# Fitting an antibody to an arginine-rich face of a head decoration protein

A surface that mixes arginines with hydrophobic side chains poses an awkward chemical problem. A binder has to cover the nonpolar parts without burying charges that have no partner. The site on this head decoration protein from Hyphomicrobiales was such a surface, made up of an arginine-rich helix, nearby strands and loops, and the N-terminal tail.

Target sequence: MTAADTPTAAIARLEGALARRGETVTIRRYTAATGTPRPKTDVAGIKAHVRAVRADELVGSITQNDSKVIMSPTGISALLPLRKGDKVLVADAEKNVEFASHIRVQDVLVRIELTVTG

The binder was an antibody Fv, with residues numbered sequentially along each chain.

Starting design: VH: EVQLQQSGAEVVRSGASVKLSCTASGFDIDFFLMHWVKQRPEKGLEWIGWIFDPDDTSYVPKFQGKATMTADTSSNTAYLQLSSLTSEDTAVYYCNARGPDFGGREDYWGQGTLVTVSA VL: DIVMTQSQKFMSTSVGDRVSITCKASQNVGSYVAWYQQKPGQSPKLMIYSASNRYTGVPDRFTGSGSGTDFTLTISNMQSEDLADYFCQQLYSDHYTFGAGTKLELK

Modelled complex:
């Protein structure tokens, strides 16, 4: 088995690229429906790759004006699994998670891809 | 749109070297394994190797010393250098980008570059 | 190196037919097999990965099957745009190898 075929290698490559090229986001989960301010849990300082949705990723109401947010599972374990209703702060703008894909290699979580709107 | 644009056809003399380029648009090559594949009409497809970064590469043994893969993230371009060219190096060379989770989610191909080695 | 053998270099077919292209590995490669389509003057296109998973945008009429040493790409209800060369590839070892290809032609 080559290094390219292991979950450890997949995570390490993703984290290396995120460290070099990622932007800093905050993952947010509101813990109550109301409040002033609404109660929430934030995990800040997360390096993520933020890009436009590609034409081959269109589903439902998602357009190419929406974004993909790609991150390593490391550092966000307290909020895993991520889900619709969670938020991502990109450049201080709150985006709505519409879909969350949890990508596994050999039954190990290696990458999370969020489709975000707003 | 996603695109891998490869450099133009090359006619080079035996014994020389050539450096081929593969420039990505619509995605960042830092997040991909950049593969190179050789194709000769009667000999089919041969995998050369991949590069993720200077310290994380893989080469098929027959291409060790023949091929050198590099990448420049500032220009979003991968390179394949072929040295000590012979007639056996005449082929079309493709670049291919795959996500680090082993394909199936992102798989992008360049249009290919013809290298012709003359005597 | 692991040899991937596509025993038929050419296959004659008609629109609407069911076509099966085979690939045999020289050793057990699990499900680490991909299938590519290539038309004249074009780069290869990934059709099937991990032996049986369709790549994004690949029509339902393409089905991959097999594991271990024997693999099959099946095209149901063959269409004129499916006329191409088809290659299998093993990704089990770090020396990824391709089959020699099978060219689909109209009879």
């Amino acid at each position: 088995m080559t290094a390219a075929d292991t979950p450890t290698a997949a995570i390490a490559r993703l984290e290396g690229a995120l460290a070099r090229r990622g932007e800093t986001v905050t993952i947010r989960r509101y813990t109550a429906a109301t409040g002033t301010p609404r109660p929430k849990t934030d995990v800040a300082g997360i390096k993520a790759h933020v890009r436009a949705v590609r034409a081959d990723e269109l589903v439902g109401s998602i357009t190419q004006n929406d974004s993909k947010v790609i991150m390593s599972p490391t550092g966000i374990s307290a909020l895993l699994p991520l889900r619709k209703g969670d938020k991502v702060l990109v450049a201080d703008a709150e985006k709505n998670v519409e879909f969350a894909s949890h990508i596994r290699v050999q039954d190990v979580l290696v990458r999370i891809e969020l489709t975000v709107t707003g | 749109e996603v695109q891998l644009q490869q450099s133009g056809a090359e006619v080079v003399r035996s014994g020389a070297s050539v450096k081929l380029s593969c420039t990505a648009s619509g995605f960042d090559i830092d997040f991909f394994l950049m593969h190179w594949v050789k194709q000769r009409p009667e000999k089919g497809l041969e995998w050369i190797g991949w590069i993720f970064d200077p310290d994380d590469t893989s080469y098929v043994p027959k291409f060790q010393g023949k091929a050198t893969m590099t990448a420049d993230t500032s220009s979003n371009t991968a390179y394949l250098q072929l040295s000590s060219l012979t007639s056996e190096d005449t082929a079309v060379y493709y670049c291919n980008a795959r996500g680090p989770d082993f394909g199936g989610r992102e798989d992008y191909w360049g249009q290919g570059t013809l290298v012709t080695v003359s005597a | 190196d692991i040899v991937m053998t596509q025993s038929q270099k050419f296959m004659s077919t008609s629109v609407g037919d069911r076509v099966s292209i085979t690939c045999k590995a020289s050793q057990n490669v699990g499900s680490y097999v991909a299938w590519y389509q290539q038309k004249p003057g074009q780069s290869p296109k990934l059709m099937i990965y991990s032996a049986s998973n369709r790549y994004t945008g690949v029509p339902d009429r393409f089905t991959g099957s097999g594991s271990g040493t024997d693999f099959t790409l099946t095209i149901s209800n063959m269409q004129s745009e499916d006329l191409a060369d088809y290659f299998c590839q093993q990704l089990y070892s770090d020396h990824y190898t391709f089959g020699a290809g099978t060219k689909l032609e109209l009879k």

All structures and outcomes here were computed, and none was measured. In the starting model, heavy-chain D28, D30 and D56 formed salt bridges with target R21, R20 and R13, respectively. Heavy-chain F31 rested against the same helix, while CDR-H3 reached target R54 and R111. Each variant was made from, and compared with, the best design so far.

## Variant 1

Heavy-chain D101->N and light-chain T56->N were predicted to leave binding about the same, so the starting design was kept. In CDR-H3, D101 had formed a salt bridge with target R111, whereas the neutral asparagine lay against target V105. Light-chain position 56 had no stable contact in either form. The salt bridge appeared dispensable, perhaps because the new contact compensated for it.

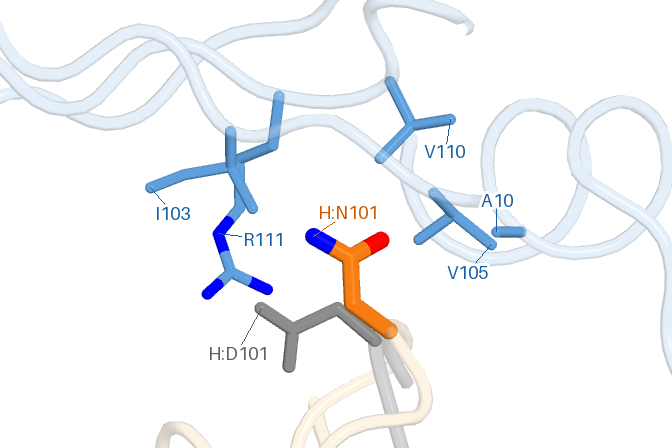
Heavy-chain D101->N near target V105 and R111, with the old side chain in gray, the new one in orange and target residues in blue. In every panel, a dashed line is a polar contact in that particular model; only those that persist from model to model count as bonds in the text.

## Variant 2

Heavy-chain F31->R with heavy-chain F102->Y was predicted to impair binding severely, and the pair was discarded. F31, in CDR-H1, had covered target A17, L18, R21 and H49, while F102, in CDR-H3, had met target D5. The variant could not be placed reliably, so its contacts were unknown. Arginine would plausibly suit position 31 poorly, bringing positive charge to a partly nonpolar patch beside target R21.

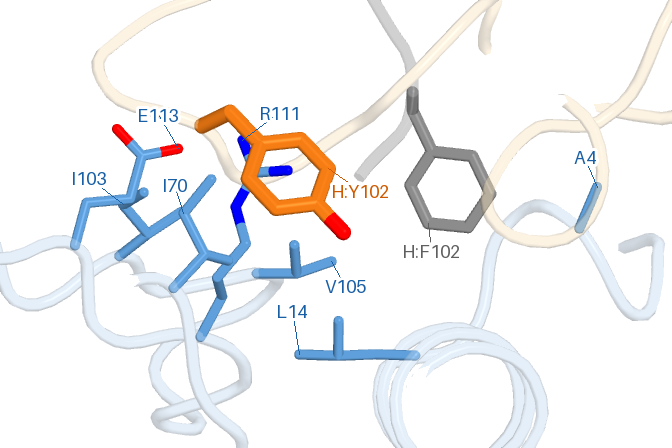
Heavy-chain F102->Y, overlaid on the earlier design's pose, with target A4, I103, V105 and R111.

## Variant 3

A large impairment of binding was predicted for heavy-chain F31->V with light-chain Y96->R, and neither was kept. Again the model found no trustworthy arrangement. Valine is hydrophobic but probably too short to span the patch that F31 covered. Y96, in CDR-L3, had only grazed target T2 and D5, although a new charge there could also have contributed.

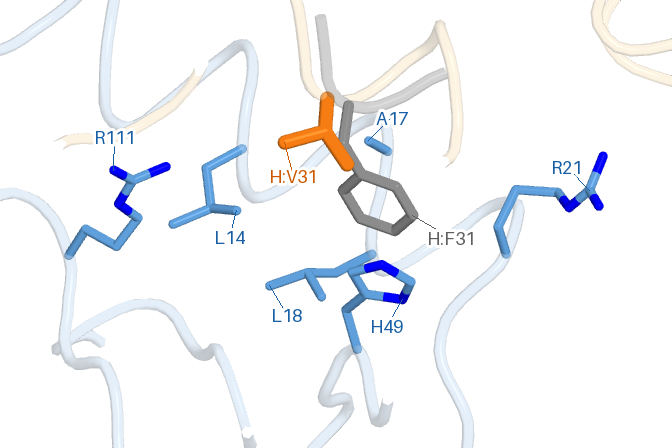
Heavy-chain F31->V, overlaid on the earlier design's pose, with target A17, L18, R21 and H49.

## Variant 4

Heavy-chain P100->F and light-chain H95->T were predicted to improve binding greatly, and this became the best design so far. The CDR-H3 proline had contacted only target R13, while phenylalanine also reached A10 and L14. An aromatic ring can cover such nonpolar side chains while lying along an arginine.

Light-chain position 95 stayed clear of the target, making F100 the likelier cause, though it was not tested alone. Elsewhere, heavy-chain D30 gained contact with target A17 and light-chain Y92 with target M1, while heavy-chain E106 lost its salt bridge to target R111.

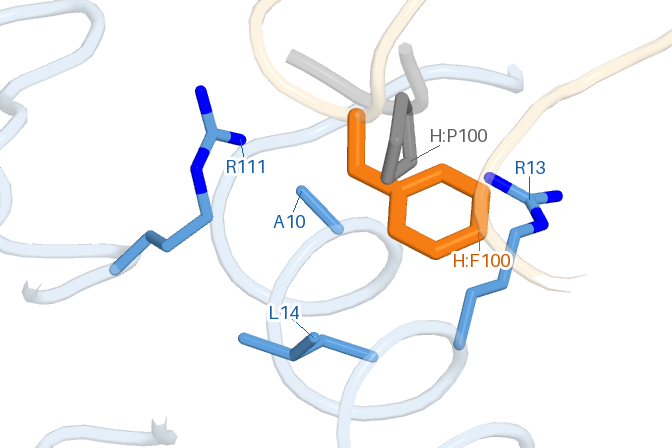
Heavy-chain P100->F with target A10, R13 and L14.

## Variant 5

Combining heavy-chain F31->V with light-chain L91->I was predicted to impair binding sharply, and the variant was dropped. F31 had by now also been touching target L14, whereas L91 had no stable contact. The complex was too uncertain to interpret. Still, valine at position 31 had fared badly with different partners, which pointed toward the missing ring.

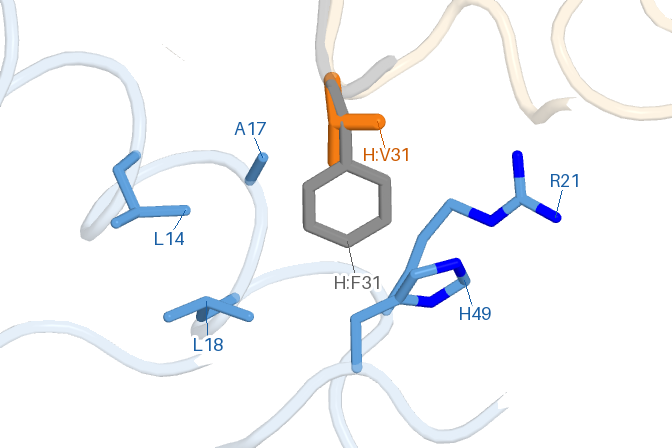
Heavy-chain F31->V with target L14, A17, L18, R21 and H49.

## Variant 6

Heavy-chain D30->Q and heavy-chain Y108->Q were set aside after being predicted to impair binding greatly. Q30 stayed against target A17 and R21 but, lacking a charge, lost the salt bridge to R20. At the end of CDR-H3, Q108 gave up the tyrosine's faint contact with target R54. Heavy-chain F31 also lost contact with target R21. The broken charge pair was a plausible cause, though either substitution could have mattered.

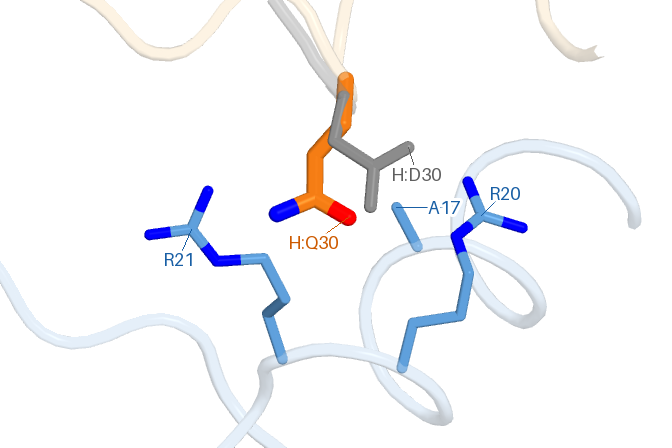
Heavy-chain D30->Q with target A17, R20 and R21.

## Variant 7

With heavy-chain D56->M and heavy-chain E106->Y, predicted binding was heavily impaired, and both were rejected. D56, in CDR-H2, had paired with target R13, and E106, in CDR-H3, with target R54. The antibody now adopted a different pose, with M56 against target A17, R21 and H49, and Y106 against target A9. The two salt bridges may have helped to fix its orientation.

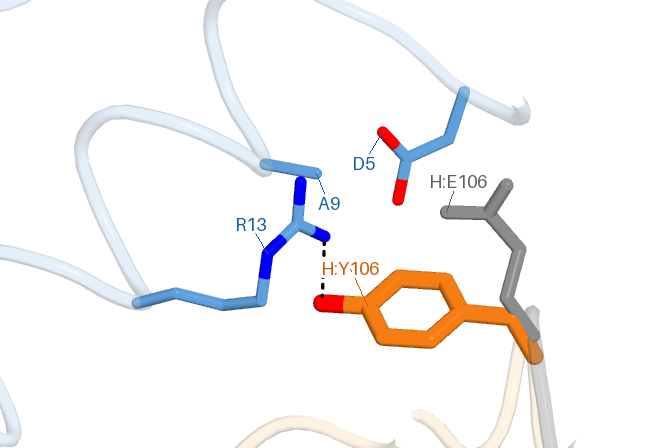
Heavy-chain E106->Y, with the old binder overlaid on the new pose, near target D5, A9 and R13.

## Variant 8

Heavy-chain D56->E together with heavy-chain F102->M was predicted to impair binding and was not retained. The longer glutamate preserved the salt bridge to target R13. F102 had been touching target D5, T6 and V105, but methionine kept only D5, and light-chain Y92 lost its packing with target M1. A flexible chain may have filled this space less well than a flat ring.

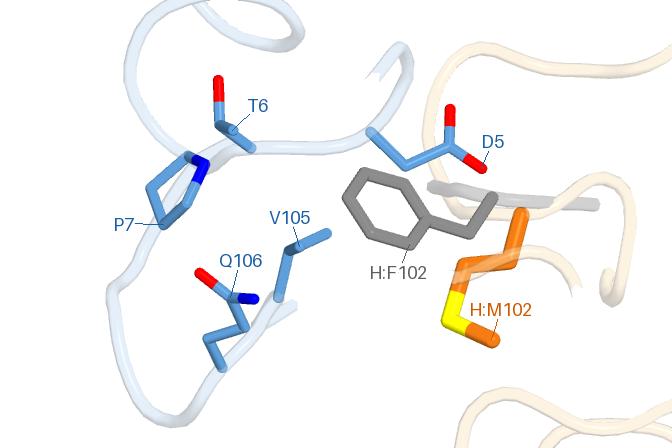
Heavy-chain F102->M with target D5, T6 and V105.

## Variant 9

Heavy-chain D28->T and heavy-chain F31->L were predicted to cause a large impairment of binding, so neither went forward. T28 lost the salt bridge to target R21 and merely brushed H49. L31 kept target H49 but none of the helix contacts, suggesting that hydrophobicity alone was not enough. Heavy-chain D30 switched its salt bridge from target R20 to R21, and heavy-chain D101 lost its bridge to target R111.

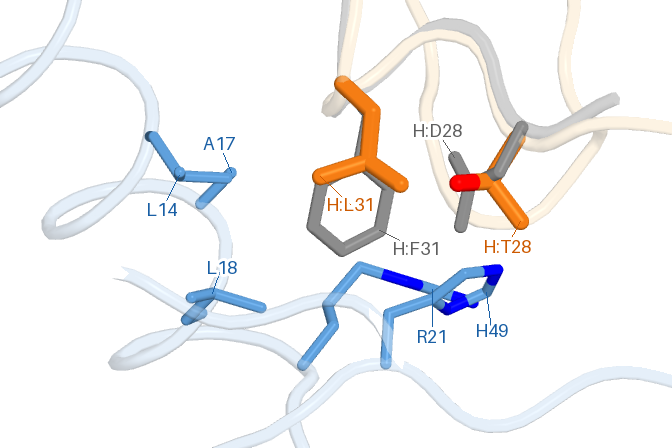
Heavy-chain F31->L and D28->T with target L14, A17, L18, R21 and H49.

## Variant 10

Pairing heavy-chain L33->F with heavy-chain F102->Y was predicted to impair binding badly, leaving the best design so far unchanged. Position 33, in CDR-H1, touched target R13 before and after. Y102 kept target D5 but exchanged T6 and V105 for M1. Its hydroxyl may have fitted poorly near the nonpolar V105. CDR-H3 also lost contacts with target I103 and R111, and new light-chain contacts with target T2 evidently did not compensate.

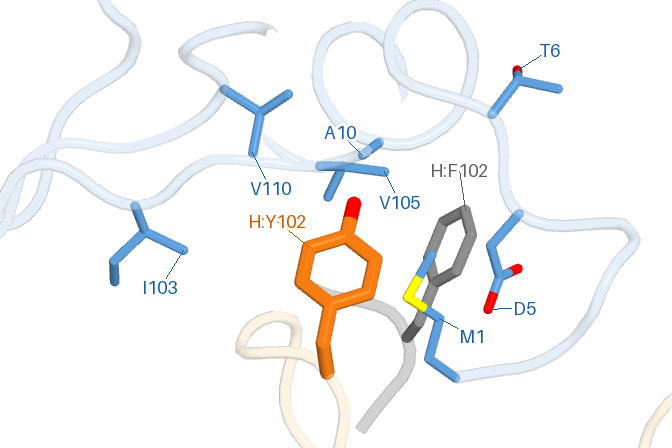
Heavy-chain F102->Y with target M1, D5, T6 and V105.

## Variant 11

For heavy-chain Y108->V with light-chain Y92->S, binding was predicted to be greatly impaired, and the pair was dropped. Y92, in CDR-L3, had lain against target M1 and hydrogen-bonded to its backbone. The small serine only skimmed the tail. V108 lost the weak contact with target R54, and heavy-chain E106 moved its salt bridge from R54 to R111. The cost could have arisen at either site.

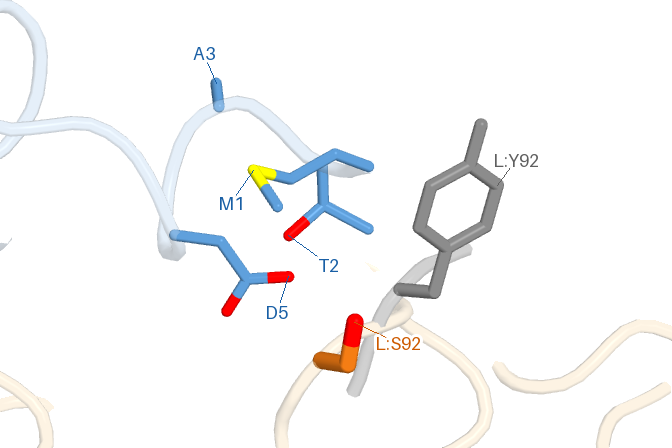
Light-chain Y92->S with target M1, T2, A3 and D5.

## Variant 12

Heavy-chain D55->G and heavy-chain F100->P were predicted to impair binding strongly and were discarded. Position 55, in CDR-H2, had no stable contact either way. The restored proline touched only target R13, giving up A10 and L14. This supported the ring as the source of the gain in variant 4, although glycine might also have loosened its loop.

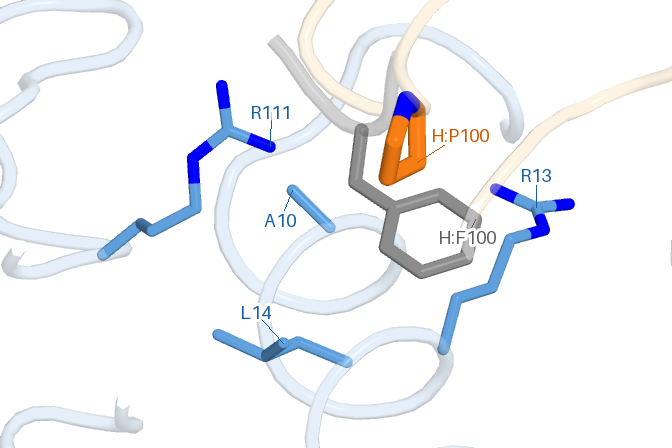
Heavy-chain F100->P with target A10, R13 and L14.

## Variant 13

Heavy-chain D53->T with heavy-chain D107->N was predicted to improve binding, and it became the best design so far. Position 53, in CDR-H2, only grazed target R20 before and after, and position 107, in CDR-H3, made no stable contact. Heavy-chain L33 and W50 even lost contact with target R13. The contacts did not explain the gain, though neither discarded charge had formed a salt bridge with the target.

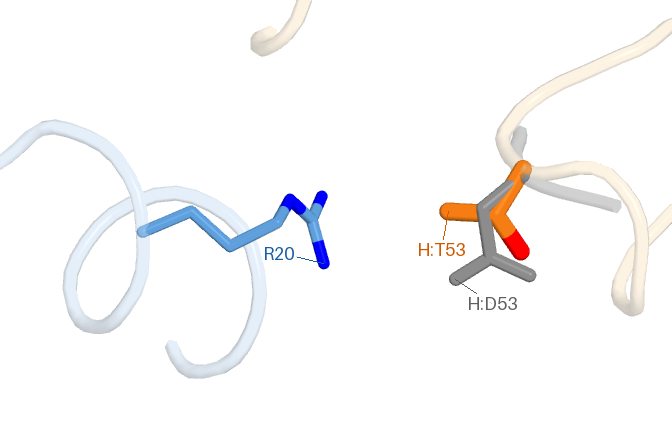
Heavy-chain D53->T with target R20.

## Variant 14

The prediction for heavy-chain T53->V and heavy-chain F100->Y was that binding would be severely impaired, so both were left behind. V53 gained a backbone hydrogen bond to target R20. Y100 kept target R13 and L14 but traded A10 for R111. Heavy-chain D56 lost its salt bridge to target R13, and heavy-chain D30 switched from target R20 to R21. The added hydroxyl may have been hard to accommodate, but its effect was not isolated.

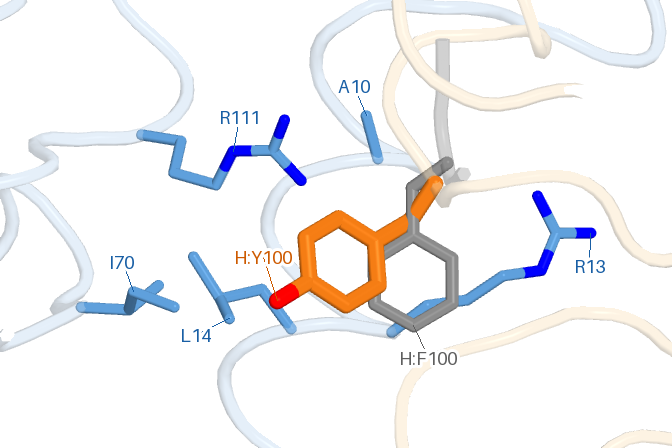
Heavy-chain F100->Y with target A10, R13, L14 and R111.

## Variant 15

Light-chain Y32->R and light-chain D94->R were predicted to improve binding and were carried into a new best design so far. In CDR-L1, R32 kept the tyrosine's hydrogen bond to target Q106 and replaced its contact with M1 by a hydrogen bond to the D5 backbone. In CDR-L3, D94 had scarcely reached target T2, whereas R94 lay against D5, despite coming close to the like-charged R13.

Long, positive hydrogen-bond donors plausibly suited the tail around this aspartate, although neither formed a salt bridge. Heavy-chain W50 also regained contact with target R13.

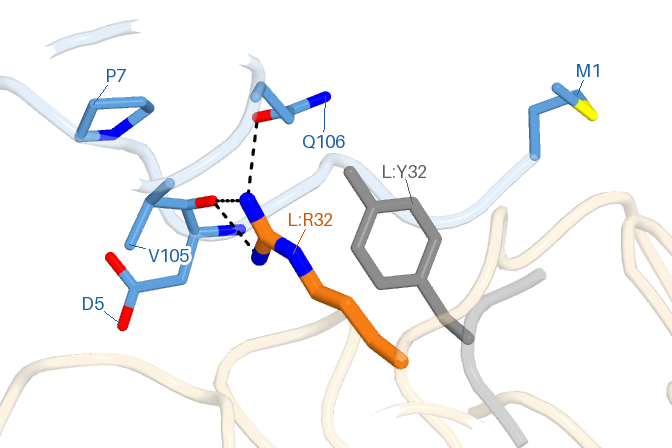
Light-chain Y32->R with target M1, D5 and Q106.

## Variant 16

Heavy-chain F27->Y with heavy-chain F100->Y was predicted to impair binding greatly and was not adopted. In CDR-H1, Y27 lost a marginal contact with target R54, and elsewhere heavy-chain R105 lost its salt bridge to target E113. Y100 touched target A10, R13 and L14 just as phenylalanine had, so its contacts did not explain the result. A cost of burying the hydroxyl would fit both Y100 variants, but remained an inference.

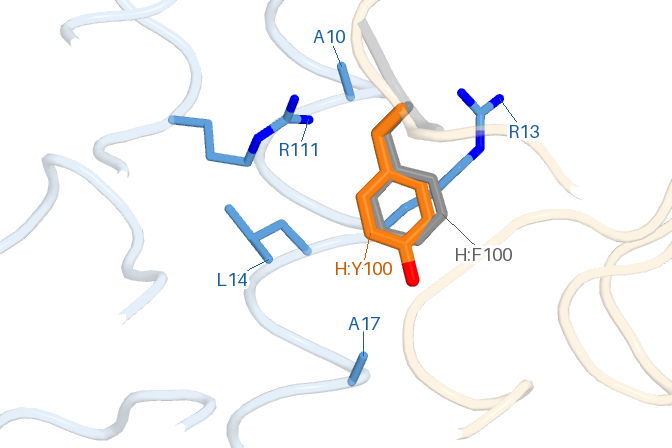
Heavy-chain F100->Y with target A10, R13 and L14.

## What this target wants from a binder

Variant 15 was the best design overall, with a confidently modelled interface and much better predicted binding than the start. It carried heavy-chain D53->T, P100->F and D107->N, and light-chain Y32->R, D94->R and H95->T.

Final design: VH: EVQLQQSGAEVVRSGASVKLSCTASGFDIDFFLMHWVKQRPEKGLEWIGWIFTPDDTSYVPKFQGKATMTADTSSNTAYLQLSSLTSEDTAVYYCNARGFDFGGRENYWGQGTLVTVSA VL: DIVMTQSQKFMSTSVGDRVSITCKASQNVGSRVAWYQQKPGQSPKLMIYSASNRYTGVPDRFTGSGSGTDFTLTISNMQSEDLADYFCQQLYSRTYTFGAGTKLELK

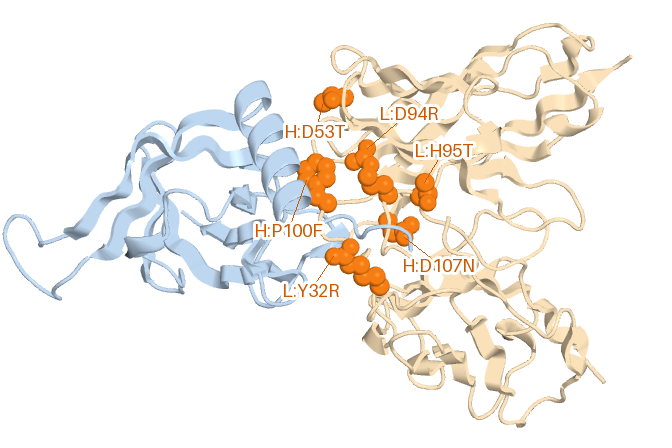
The whole final complex, with the target in pale blue, the binder in pale orange and side chains that differ from the start as orange spheres.

Because substitutions came in pairs, the lessons for single positions were inferences. The predictions favored phenylalanine at three heavy-chain positions: 31 over target A17, L18, R21 and H49; 100 over target A10, R13 and L14; and 102 between the target's tail and V105.

Around these rings, they favored acidic side chains at heavy-chain 28, 30, 56 and 106, facing target R21, R20, R13 and R54, respectively. More negative charge was not automatically better, since neutral residues were tolerated at heavy-chain 101 and accompanied a gain at 53 and 107. Along the target's tail, they favored light-chain Y92 with arginines at light-chain 32 and 94, near target D5.

The predictions argued against replacing any of the three phenylalanines with a nonaromatic side chain, adding a hydroxyl at heavy-chain 100 or 102, shrinking light-chain Y92 or heavy-chain Y108, and neutralizing the acids paired with target R13, R20, R21 and R54.